# Nanobody substitutions against a glycosyl hydrolase family 32 protein

The target was a glycosyl hydrolase family 32 N-terminal domain-containing protein from Candidatus Gallibacteroides avistercoris.

Target sequence: MFKHGDWYYMFYIGFENVDLARIGVARSRDGITNWERFPANPIISPDKDQWDASACYKPFVIYDTKEKKWRLWYNGRNGSFEQIGLAIYNGEDLGFPK

Starting nanobody, numbered sequentially rather than by an antibody scheme: EVQLVESGGGLVQAGGSLRLSCAASGRTFSIERVGWFRQAPGKERTFVARIILFFVNIYYADSVKGRFTISRDNAKNTVYLQMNSLKPEDTAIYYCAAKLNTDTDAGRRYWGQGTQVTVSS

In silico complex, binder last:
Amino acid sequence: MFKHGDWYYMFYIGFENVDLARIGVARSRDGITNWERFPANPIISPDKDQWDASACYKPFVIYDTKEKKWRLWYNGRNGSFEQIGLAIYNGEDLGFPK
Amino acid sequence: EVQLVESGGGLVQAGGSLRLSCAASGRTFSIERVGWFRQAPGKERTFVARIILFFVNIYYADSVKGRFTISRDNAKNTVYLQMNSLKPEDTAIYYCAAKLNTDTDAGRRYWGQGTQVTVSS
């Protein structure tokens, strides 16, 4: 859970099945209640024939205030092989409705 | 209800460059990622490059890394593949493909019609 501005953000995993973890994001004003899911979730999903084909999981996020970028590290798995990926969002506002 | 249209293919001499475009229309906000694939005559379709659109992550096949660059233009719902230092073995039909955030099947993709790239010696 990550606080930025007036919001608490949760980057989380959801399963389609036991092996197909996907990454989503939600936010709340108080970090406890009324969680608003991002409409275009999941934001990162496994993709056949790539390094993360079996699962995308263990999201870790920071906001870089100097460069105004969100940096998201995540694990990708393909069979028994596991790597860490970095994904970047340029801008402060993630584009939730309102 | 996503449609993809490739353009920018053609004939080029070895060492030359081409820029492919993949224009998306329809429910474009549902697109999680766009990839480029290619198919040489009599061969299976193979991965070239892809870009995840919201939190940007880019991945290239080893055979094109350093020569090809994938990018996007948010304002035009268009993904590009800049192909430099082209070789005869890059000759293929190039397809763009989209994976939607609503798809539960890791292998499901929505394909464009393809654009021919021919690299002569």
């Amino acid at each position: 859970m990550f606080k930025h501005g007036d919001w608490y953000y949760m980057f989380y995993i959801g399963f389609e099945n036991v092996d197909l973890a996907r990454i989503g994001v939600a936010r709340s004003r108080d970090g406890i209640t009324n969680w608003e899911r991002f409409p275009a979730n999941p934001i990162i999903s496994p993709d056949k024939d790539q390094w993360d084909a079996s699962a995308c999981y263990k999201p870790f996020v920071i906001y870089d205030t100097k460069e105004k970028k969100w940096r998201l590290w995540y694990n990708g798995r393909n069979g028994s092989f596991e790597q860490i990926g970095l994904a970047i969002y340029n801008g402060e506002d993630l584009g939730f409705p309102k | 209800e996503v449609q993809l249209v490739e353009s920018g293919g053609g004939l080029v001499q070895a060492g030359g460059s081409l820029r492919l475009s993949c224009a998306a229309s329809g429910r474009t906000f549902s697109i999680e990622r766009v990839g480029w694939f290619r198919q040489a005559p009599g061969k299976e379709r193979t991965f070239v490059a892809r870009i995840i659109l919201f939190f940007v992550n880019i991945y290239y096949a080893d055979s094109v890394k350093g020569r090809f660059t994938i990018s996007r233009d948010n304002a035009k719902n268009t993904v590009y593949l800049q192909m430099n230092s082209l070789k005869p073995e890059d000759t293929a039909i190039y397809y763009c493909a989209a994976k939607l955030n609503t798809d539960t099947d890791a292998g499901r993709r929505y394909w464009g019609q393809g654009t021919q790239v021919t690299v002569s010696s």

All structures and changes in binding described here were predicted by computation, and none was measured.

## CDR3 and the salt bridges

The first variant, p.Asn101Gln in CDR3, was predicted to destabilize the complex greatly. The binder's Asn101 had rested against target Ala40 and hydrogen-bonded to its backbone, while its own backbone bonded to target Arg22. Glutamine gave no reliable model of the complex, perhaps because an extra methylene pushed the amide out of position. The starting sequence remained the working design.

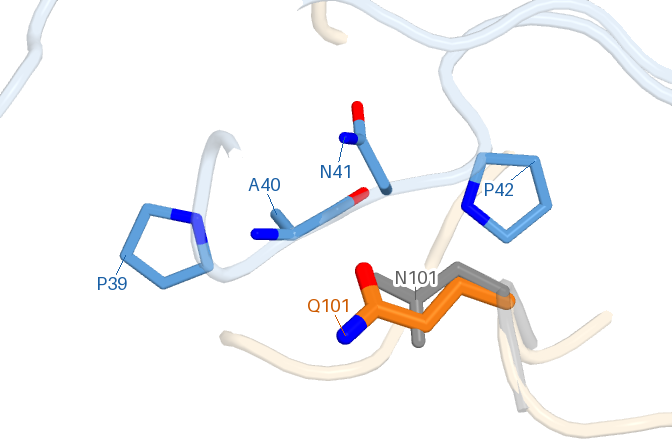
Close-up of p.Asn101Gln, with the old side chain gray, the new one orange, and target Pro39, Ala40, Asn41 and Pro42 blue. The close-ups each come from a single predicted structure, whose polar contacts are dashed; a bond that most other predictions lack is treated as absent in the text.

A large predicted destabilization also followed p.Arg50Ile/p.Arg109Gln. The binder's Arg50 in CDR2 had formed a salt bridge with target Asp52, and its Arg109 in CDR3 had bridged to target Asp47 and bonded to the Lys48 backbone. The variant could not be placed with confidence. Removing two positive charges opposite an acidic loop was a plausible cause, though their separate costs were unknown.

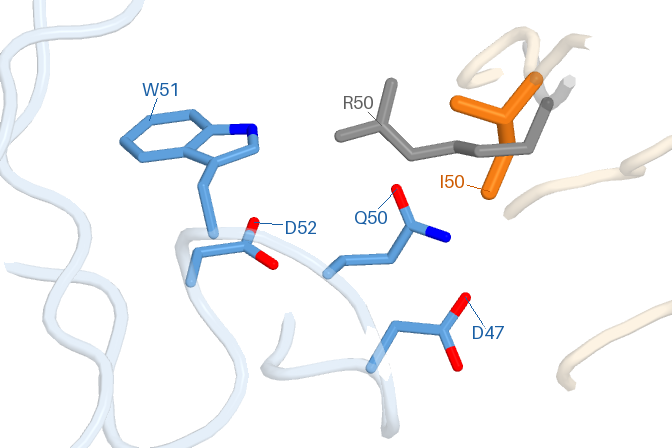
The p.Arg50Ile substitution beside target Asp47, Gln50, Trp51 and Asp52.

The CDR3 pair p.Asn101Gln/p.Arg109Trp was predicted to destabilize the complex severely, and its binding geometry was uncertain. Tryptophan cannot reproduce arginine's salt bridge to target Asp47, but p.Asn101Gln had been very damaging alone, so this said little about binder position 109.

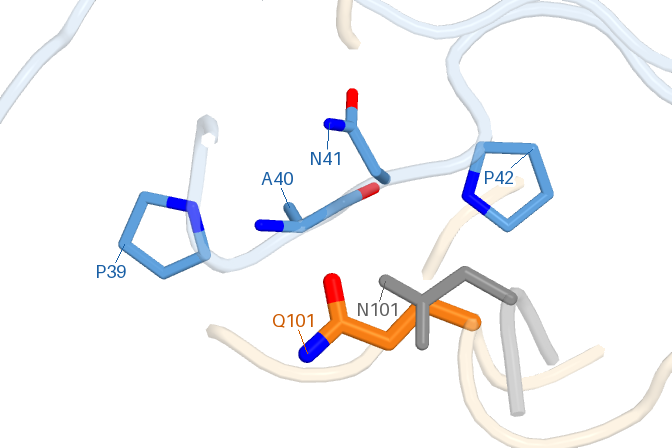
The p.Asn101Gln substitution near target Pro39, Ala40, Asn41 and Pro42.

## The hydrophobic patch and its neighboring loop

In CDR2, p.Phe54Tyr was predicted to stabilize the complex and entered the working design. The ring kept its packing against target Phe38, Ile43, Tyr89 and Leu94, while the new hydroxyl reached the backbone of Leu94. The gain probably came from adding a hydrogen bond without giving up any of that nonpolar contact.

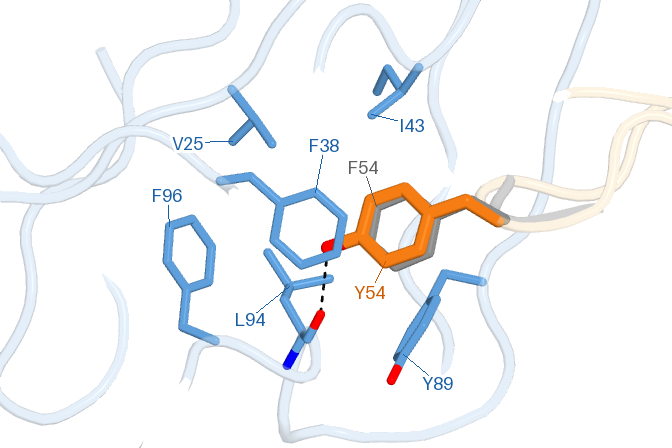
The p.Phe54Tyr substitution among target Val25, Phe38, Ile43, Tyr89, Leu94 and Phe96.

Back in CDR3, p.Asn101Asp strongly destabilized the modelled complex and was dropped. Aspartate still lay against target Ala40, but the hydrogen bonds to Ala40 and Arg22 disappeared, as did the packing of binder Glu32 against target Ile43, Ile44 and Ser45. Aspartate matches asparagine in size but cannot donate a side-chain hydrogen bond. Together with the glutamine result, this suggested that the site needed both a donor and the right length.

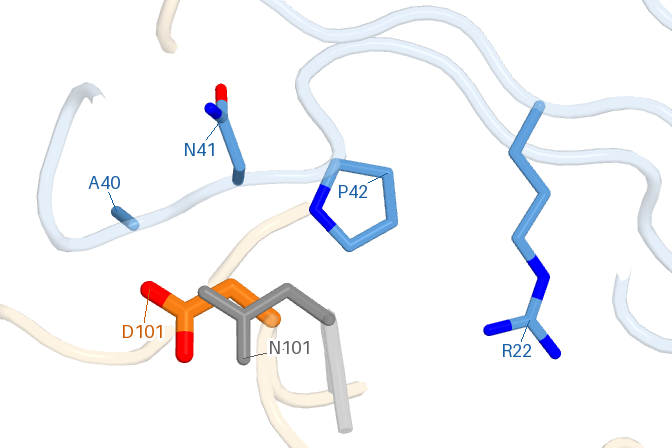
The p.Asn101Asp substitution with target Arg22, Ala40, Asn41 and Pro42.

With p.Tyr54Arg/p.Phe55Lys in CDR2, the prediction was a heavily destabilized complex. The binder's Phe55 had nestled among target Phe11, Trp70, Leu72, Ala87, Ile88, Tyr89 and Leu94, next to the surface covered by binder Tyr54. No dependable arrangement emerged for the variant. Two flexible, charged side chains were probably poor replacements for rings on so nonpolar a patch, since burying a charge means stripping away its water.

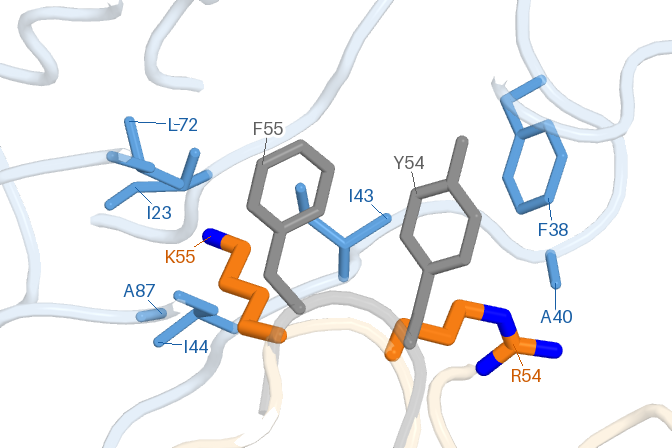
The p.Tyr54Arg/p.Phe55Lys variant laid onto the earlier design's pose, with target residues including Phe38, Ile43, Leu72 and Ala87.

The variant p.Glu32Tyr/p.Tyr54Ile, spanning CDR1 and CDR2, was predicted to destabilize the complex sharply. Binder Glu32 had lain along target Ile43, Ile44 and Ser45, bonding to both the side chain and backbone of Ser45. A bulky tyrosine may have fitted badly there, while isoleucine at 54 lacked the ring and the hydroxyl that had reached target Leu94. The model was too uncertain to show new contacts, and neither substitution could be blamed individually.

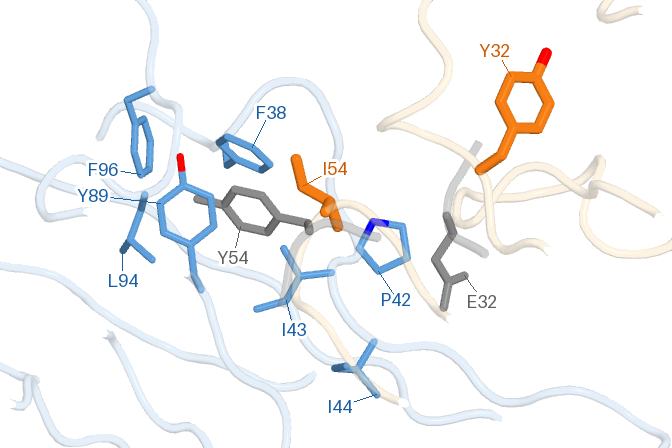
The p.Glu32Tyr/p.Tyr54Ile pair with target residues including Phe38, Ile43, Ile44, Tyr89 and Leu94.

## Around the target's acidic loop

Predicted stability was essentially unchanged by p.Tyr59Trp/p.Gly107Met, and the pair was not kept. In CDR2, tryptophan leaned on target Trp51 as tyrosine had. In CDR3, methionine packed against target Lys48, which glycine had only grazed. Binder Arg50 gained contact with target Gln50, but binder Ala106 lost its backbone bond to Lys48, so gains and losses may have cancelled.

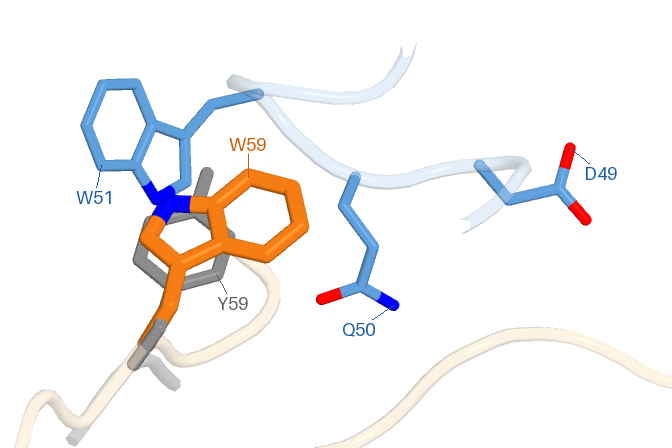
The p.Tyr59Trp substitution beside target Asp49, Gln50 and Trp51.

Combining CDR1 and CDR3 changes, p.Arg33Lys/p.Ala106Pro was predicted to stabilize the complex, and both joined the working design. Lysine preserved arginine's hydrogen bond to the target Ser45 backbone, along with its packing and salt bridge with Asp47. Proline kept the backbone bond to target Lys48 but rested on Leu20, where alanine had touched Pro46. Proline restricts backbone motion and may have steadied CDR3, although this variant could not divide the credit.

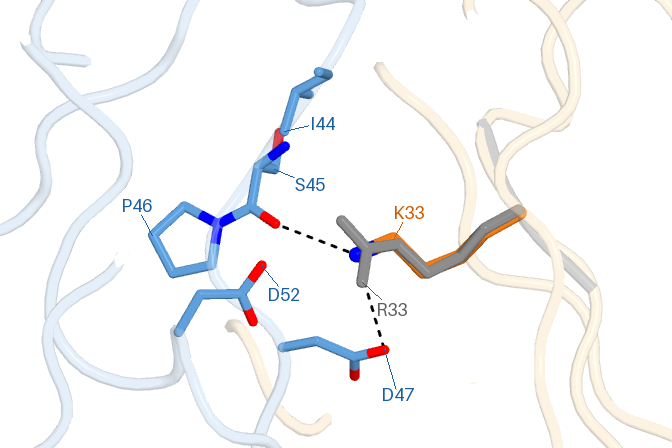
The p.Arg33Lys substitution with target Ile44, Ser45, Pro46, Asp47 and Asp52.

The CDR3 substitution p.Asp105Thr made no appreciable difference to predicted stability and was set aside. Aspartate had only brushed target Arg22, and threonine had no lasting partner. Elsewhere, binder Lys33 and Arg50 gained hydrogen bonds to target Gln50, while binder Phe47 lost contact with it. The binder also lost the Lys33 salt bridge to target Asp47 and the Pro106 backbone bond to target Lys48, apparently an even trade overall.

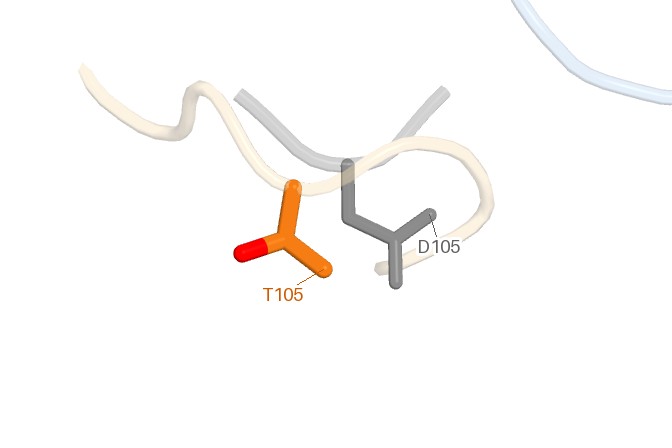
The p.Asp105Thr substitution, with no target residue close enough to be drawn.

## CDR1 and CDR2 along the target's loop and strands

The variant p.Glu32Lys/p.Asn57Ser was predicted to destabilize the complex by a wide margin. In CDR1, lysine exchanged glutamate's contacts with target Ile43, Ile44 and Ser45 for a bond to the Pro42 backbone. In CDR2, serine stayed against target Ala87 but bonded to Tyr74 instead of the Leu86 backbone. CDR3 also lost a hydrogen bond to target Ala40 and packing against Glu16 and Leu20, suggesting that the disturbance spread beyond the substituted sites.

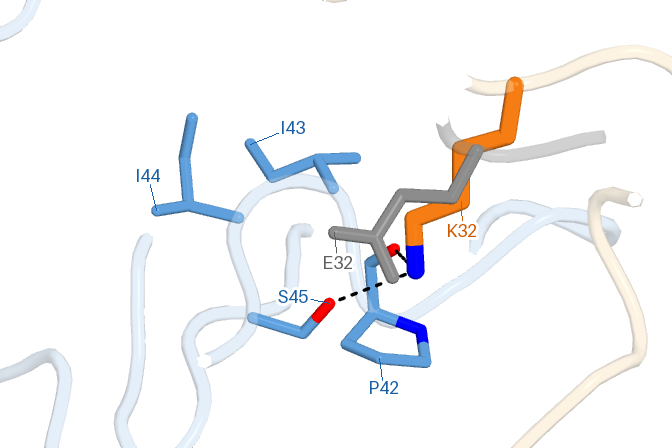
The p.Glu32Lys substitution alongside target Pro42, Ile43, Ile44 and Ser45.

In CDR2, p.Phe55Tyr was predicted to destabilize the complex greatly. Phenylalanine had occupied a hydrophobic pocket that included target Phe11, Ile43, Trp70, Leu72 and Tyr89, and tyrosine yielded no trustworthy placement. The pocket probably offered the hydroxyl too little room or no polar partner. The same chemical change had helped at binder position 54, where a target backbone group lay within reach.

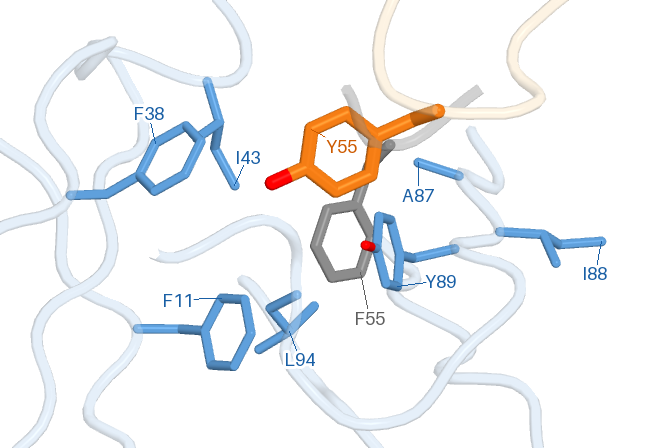
The p.Phe55Tyr substitution among target Phe11, Phe38, Ile43, Ala87, Ile88, Tyr89 and Leu94.

Further along CDR2, p.Tyr59Phe left the modelled complex about as stable as before and was not adopted. Either ring packed against target Gln50 and Trp51, and the backbone of binder Asn101 picked up a bond to target Arg22. The hydroxyl appeared dispensable, in keeping with the earlier tolerance of tryptophan here.

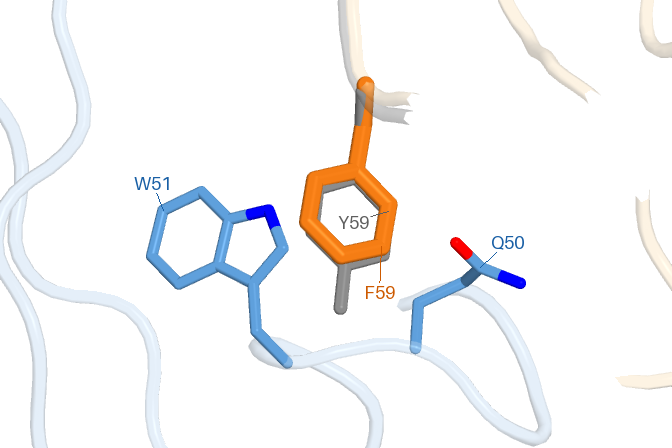
The p.Tyr59Phe substitution against target Gln50 and Trp51.

## The binder's loops around target Ile44 to Asp52

A predicted stabilization came with p.Val34Met/p.Asp105Thr, in CDR1 and CDR3, and the working design took on both. Neither valine nor methionine at 34 made sustained contact with the target, and position 105 merely went from grazing target Arg22 to grazing Asp47. Binder Lys33 and Arg50 again gained bonds to target Gln50, while Lys33 left target Asp47 and binder Phe47 left Gln50.

Because p.Asp105Thr alone had been neutral, Met34 seemed to make the difference, by itself or with threonine. The contacts did not explain how, though altered packing inside the nanobody was one possibility.

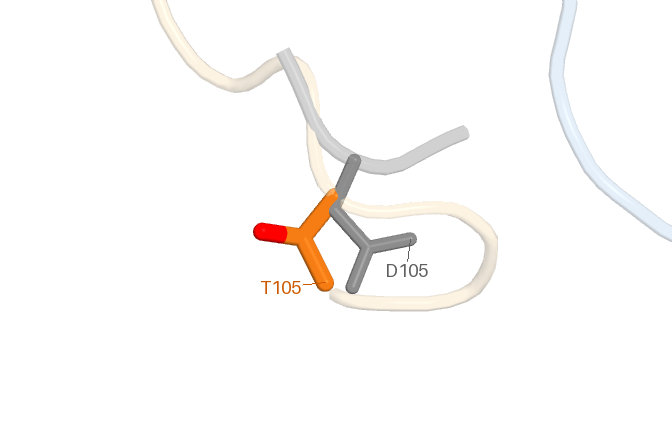
The p.Asp105Thr substitution of this pair, with no target residue near enough to appear.

The CDR2 substitution p.Ile52Pro drastically destabilized the predicted complex. Isoleucine had packed against target Ile44, and the proline variant had no well-defined binding mode. Proline lacks a backbone NH and constrains the chain, so it may have distorted the loop that presented binder Tyr54 and Phe55.

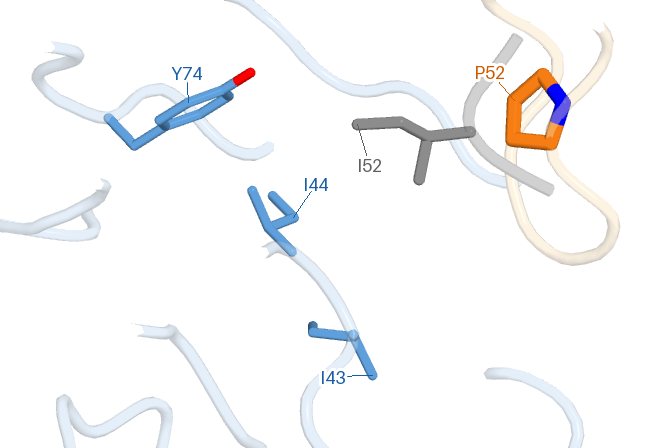
The p.Ile52Pro substitution near target Ile43, Ile44 and Tyr74.

A reversion in CDR1, p.Lys33Arg, was predicted to destabilize the complex, so lysine stayed. Arginine kept the bond to the target Ser45 backbone and recovered the Asp47 salt bridge, but gave up Gln50. The binder also lost the Arg50 salt bridge to target Asp52, the Asn57 bond to target Trp51 and the Arg109 bond to the target Lys48 backbone. In this background, the smaller lysine seemed to accommodate the surrounding polar network better.

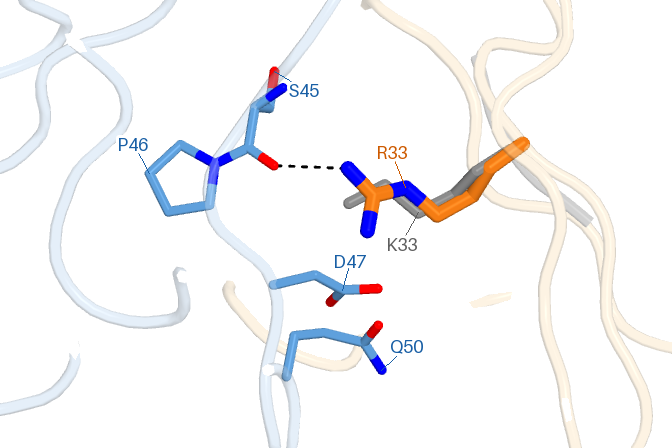
The p.Lys33Arg substitution with target Ser45, Pro46, Asp47 and Gln50.

One position earlier, p.Glu32Met brought a large predicted destabilization. Methionine kept none of glutamate's contacts with target Ile43, Ile44 and Ser45. Binder Lys33 lost its bonds to target Ser45 and Gln50, and binder Arg50 lost its salt bridge. Binder Ile31 and Thr102 settled against target Ala40, and Lys33 bridged to target Asp47, evidently without compensating. Like lysine and tyrosine, methionine lacks the carboxylate that probably anchored this position to Ser45.

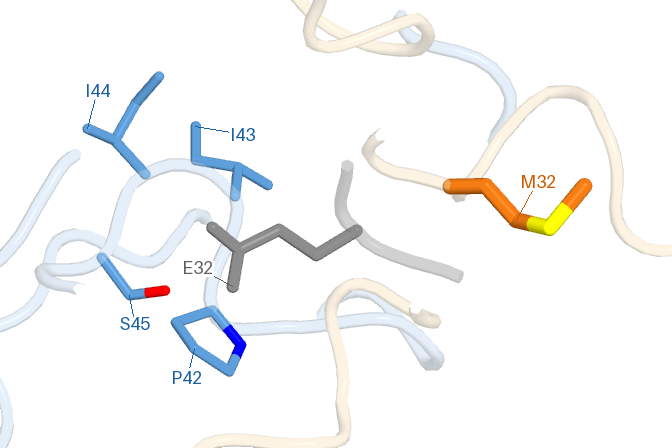
The p.Glu32Met substitution beside target Pro42, Ile43, Ile44 and Ser45.

In CDR3, p.Lys99Tyr was predicted to destabilize the complex strongly. Lysine had packed against target Asp47 and formed a salt bridge with it, whereas tyrosine only skimmed Ser45, Pro46 and Asp47. Binder Asn101 gained a bond to target Ser45, but binder Lys33, Arg50 and Asn57 lost polar links to target Gln50, Asp52 and Trp51, respectively. Trading a positive charge for a bulky ring likely unsettled that whole network.

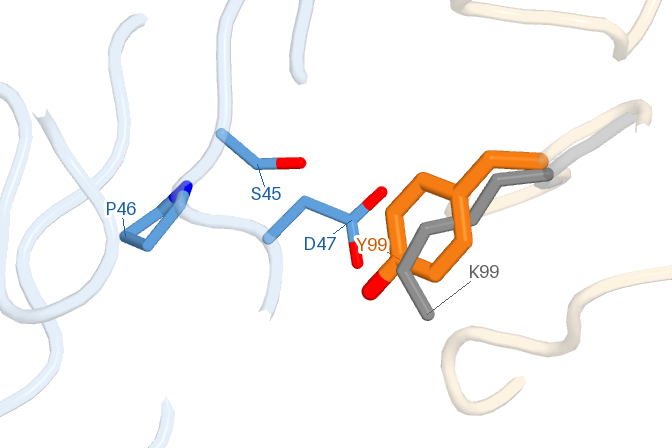
The p.Lys99Tyr substitution near target Ser45, Pro46 and Asp47.

## The whole interface

The best design carried p.Arg33Lys/p.Val34Met/p.Phe54Tyr/p.Asp105Thr/p.Ala106Pro, which together were predicted to stabilize the complex greatly relative to the start. Its interface was modelled with confidence.

Final sequence: EVQLVESGGGLVQAGGSLRLSCAASGRTFSIEKMGWFRQAPGKERTFVARIILYFVNIYYADSVKGRFTISRDNAKNTVYLQMNSLKPEDTAIYYCAAKLNTDTTPGRRYWGQGTQVTVSS

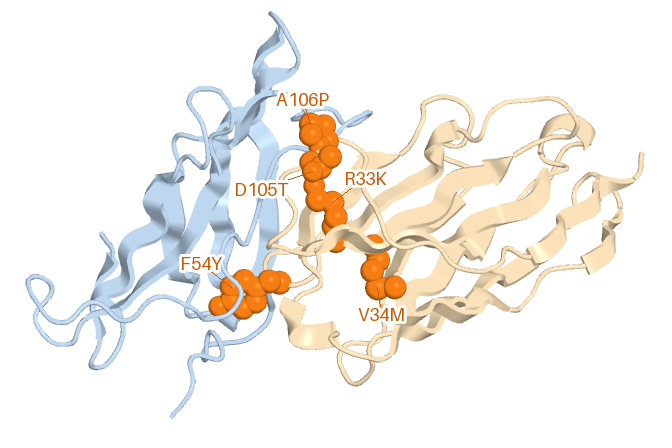
The whole final complex, with the target pale blue, the binder pale orange and the side chains that differ from the start as orange spheres.

The predictions favored a binder that covered the target's hydrophobic patch with two CDR2 rings: phenylalanine at 55 for the nonpolar pocket, and tyrosine at 54 to reach the backbone of target Leu94. Isoleucine at binder position 52 supplied nearby packing, while position 59 accepted each aromatic residue tried.

Along the target's loop from Ala40 to Asp52, they favored precisely placed polar groups. Binder Glu32 bonded to target Ser45, and the short amide of binder Asn101 bonded to the target Ala40 backbone. Positive side chains at binder positions 50, 99 and 109 met target Asp52 and Asp47, with lysine preferred over arginine at 33. The binder's Met34, Thr105 and Pro106 were favored only as members of pairs.

The changes to avoid, on these predictions, were charges on the hydrophobic patch, a hydroxyl at binder position 55, proline at 52, a longer or acidic side chain at 101, loss of the carboxylate at 32, and removal of the positive charges facing the target's acidic loop.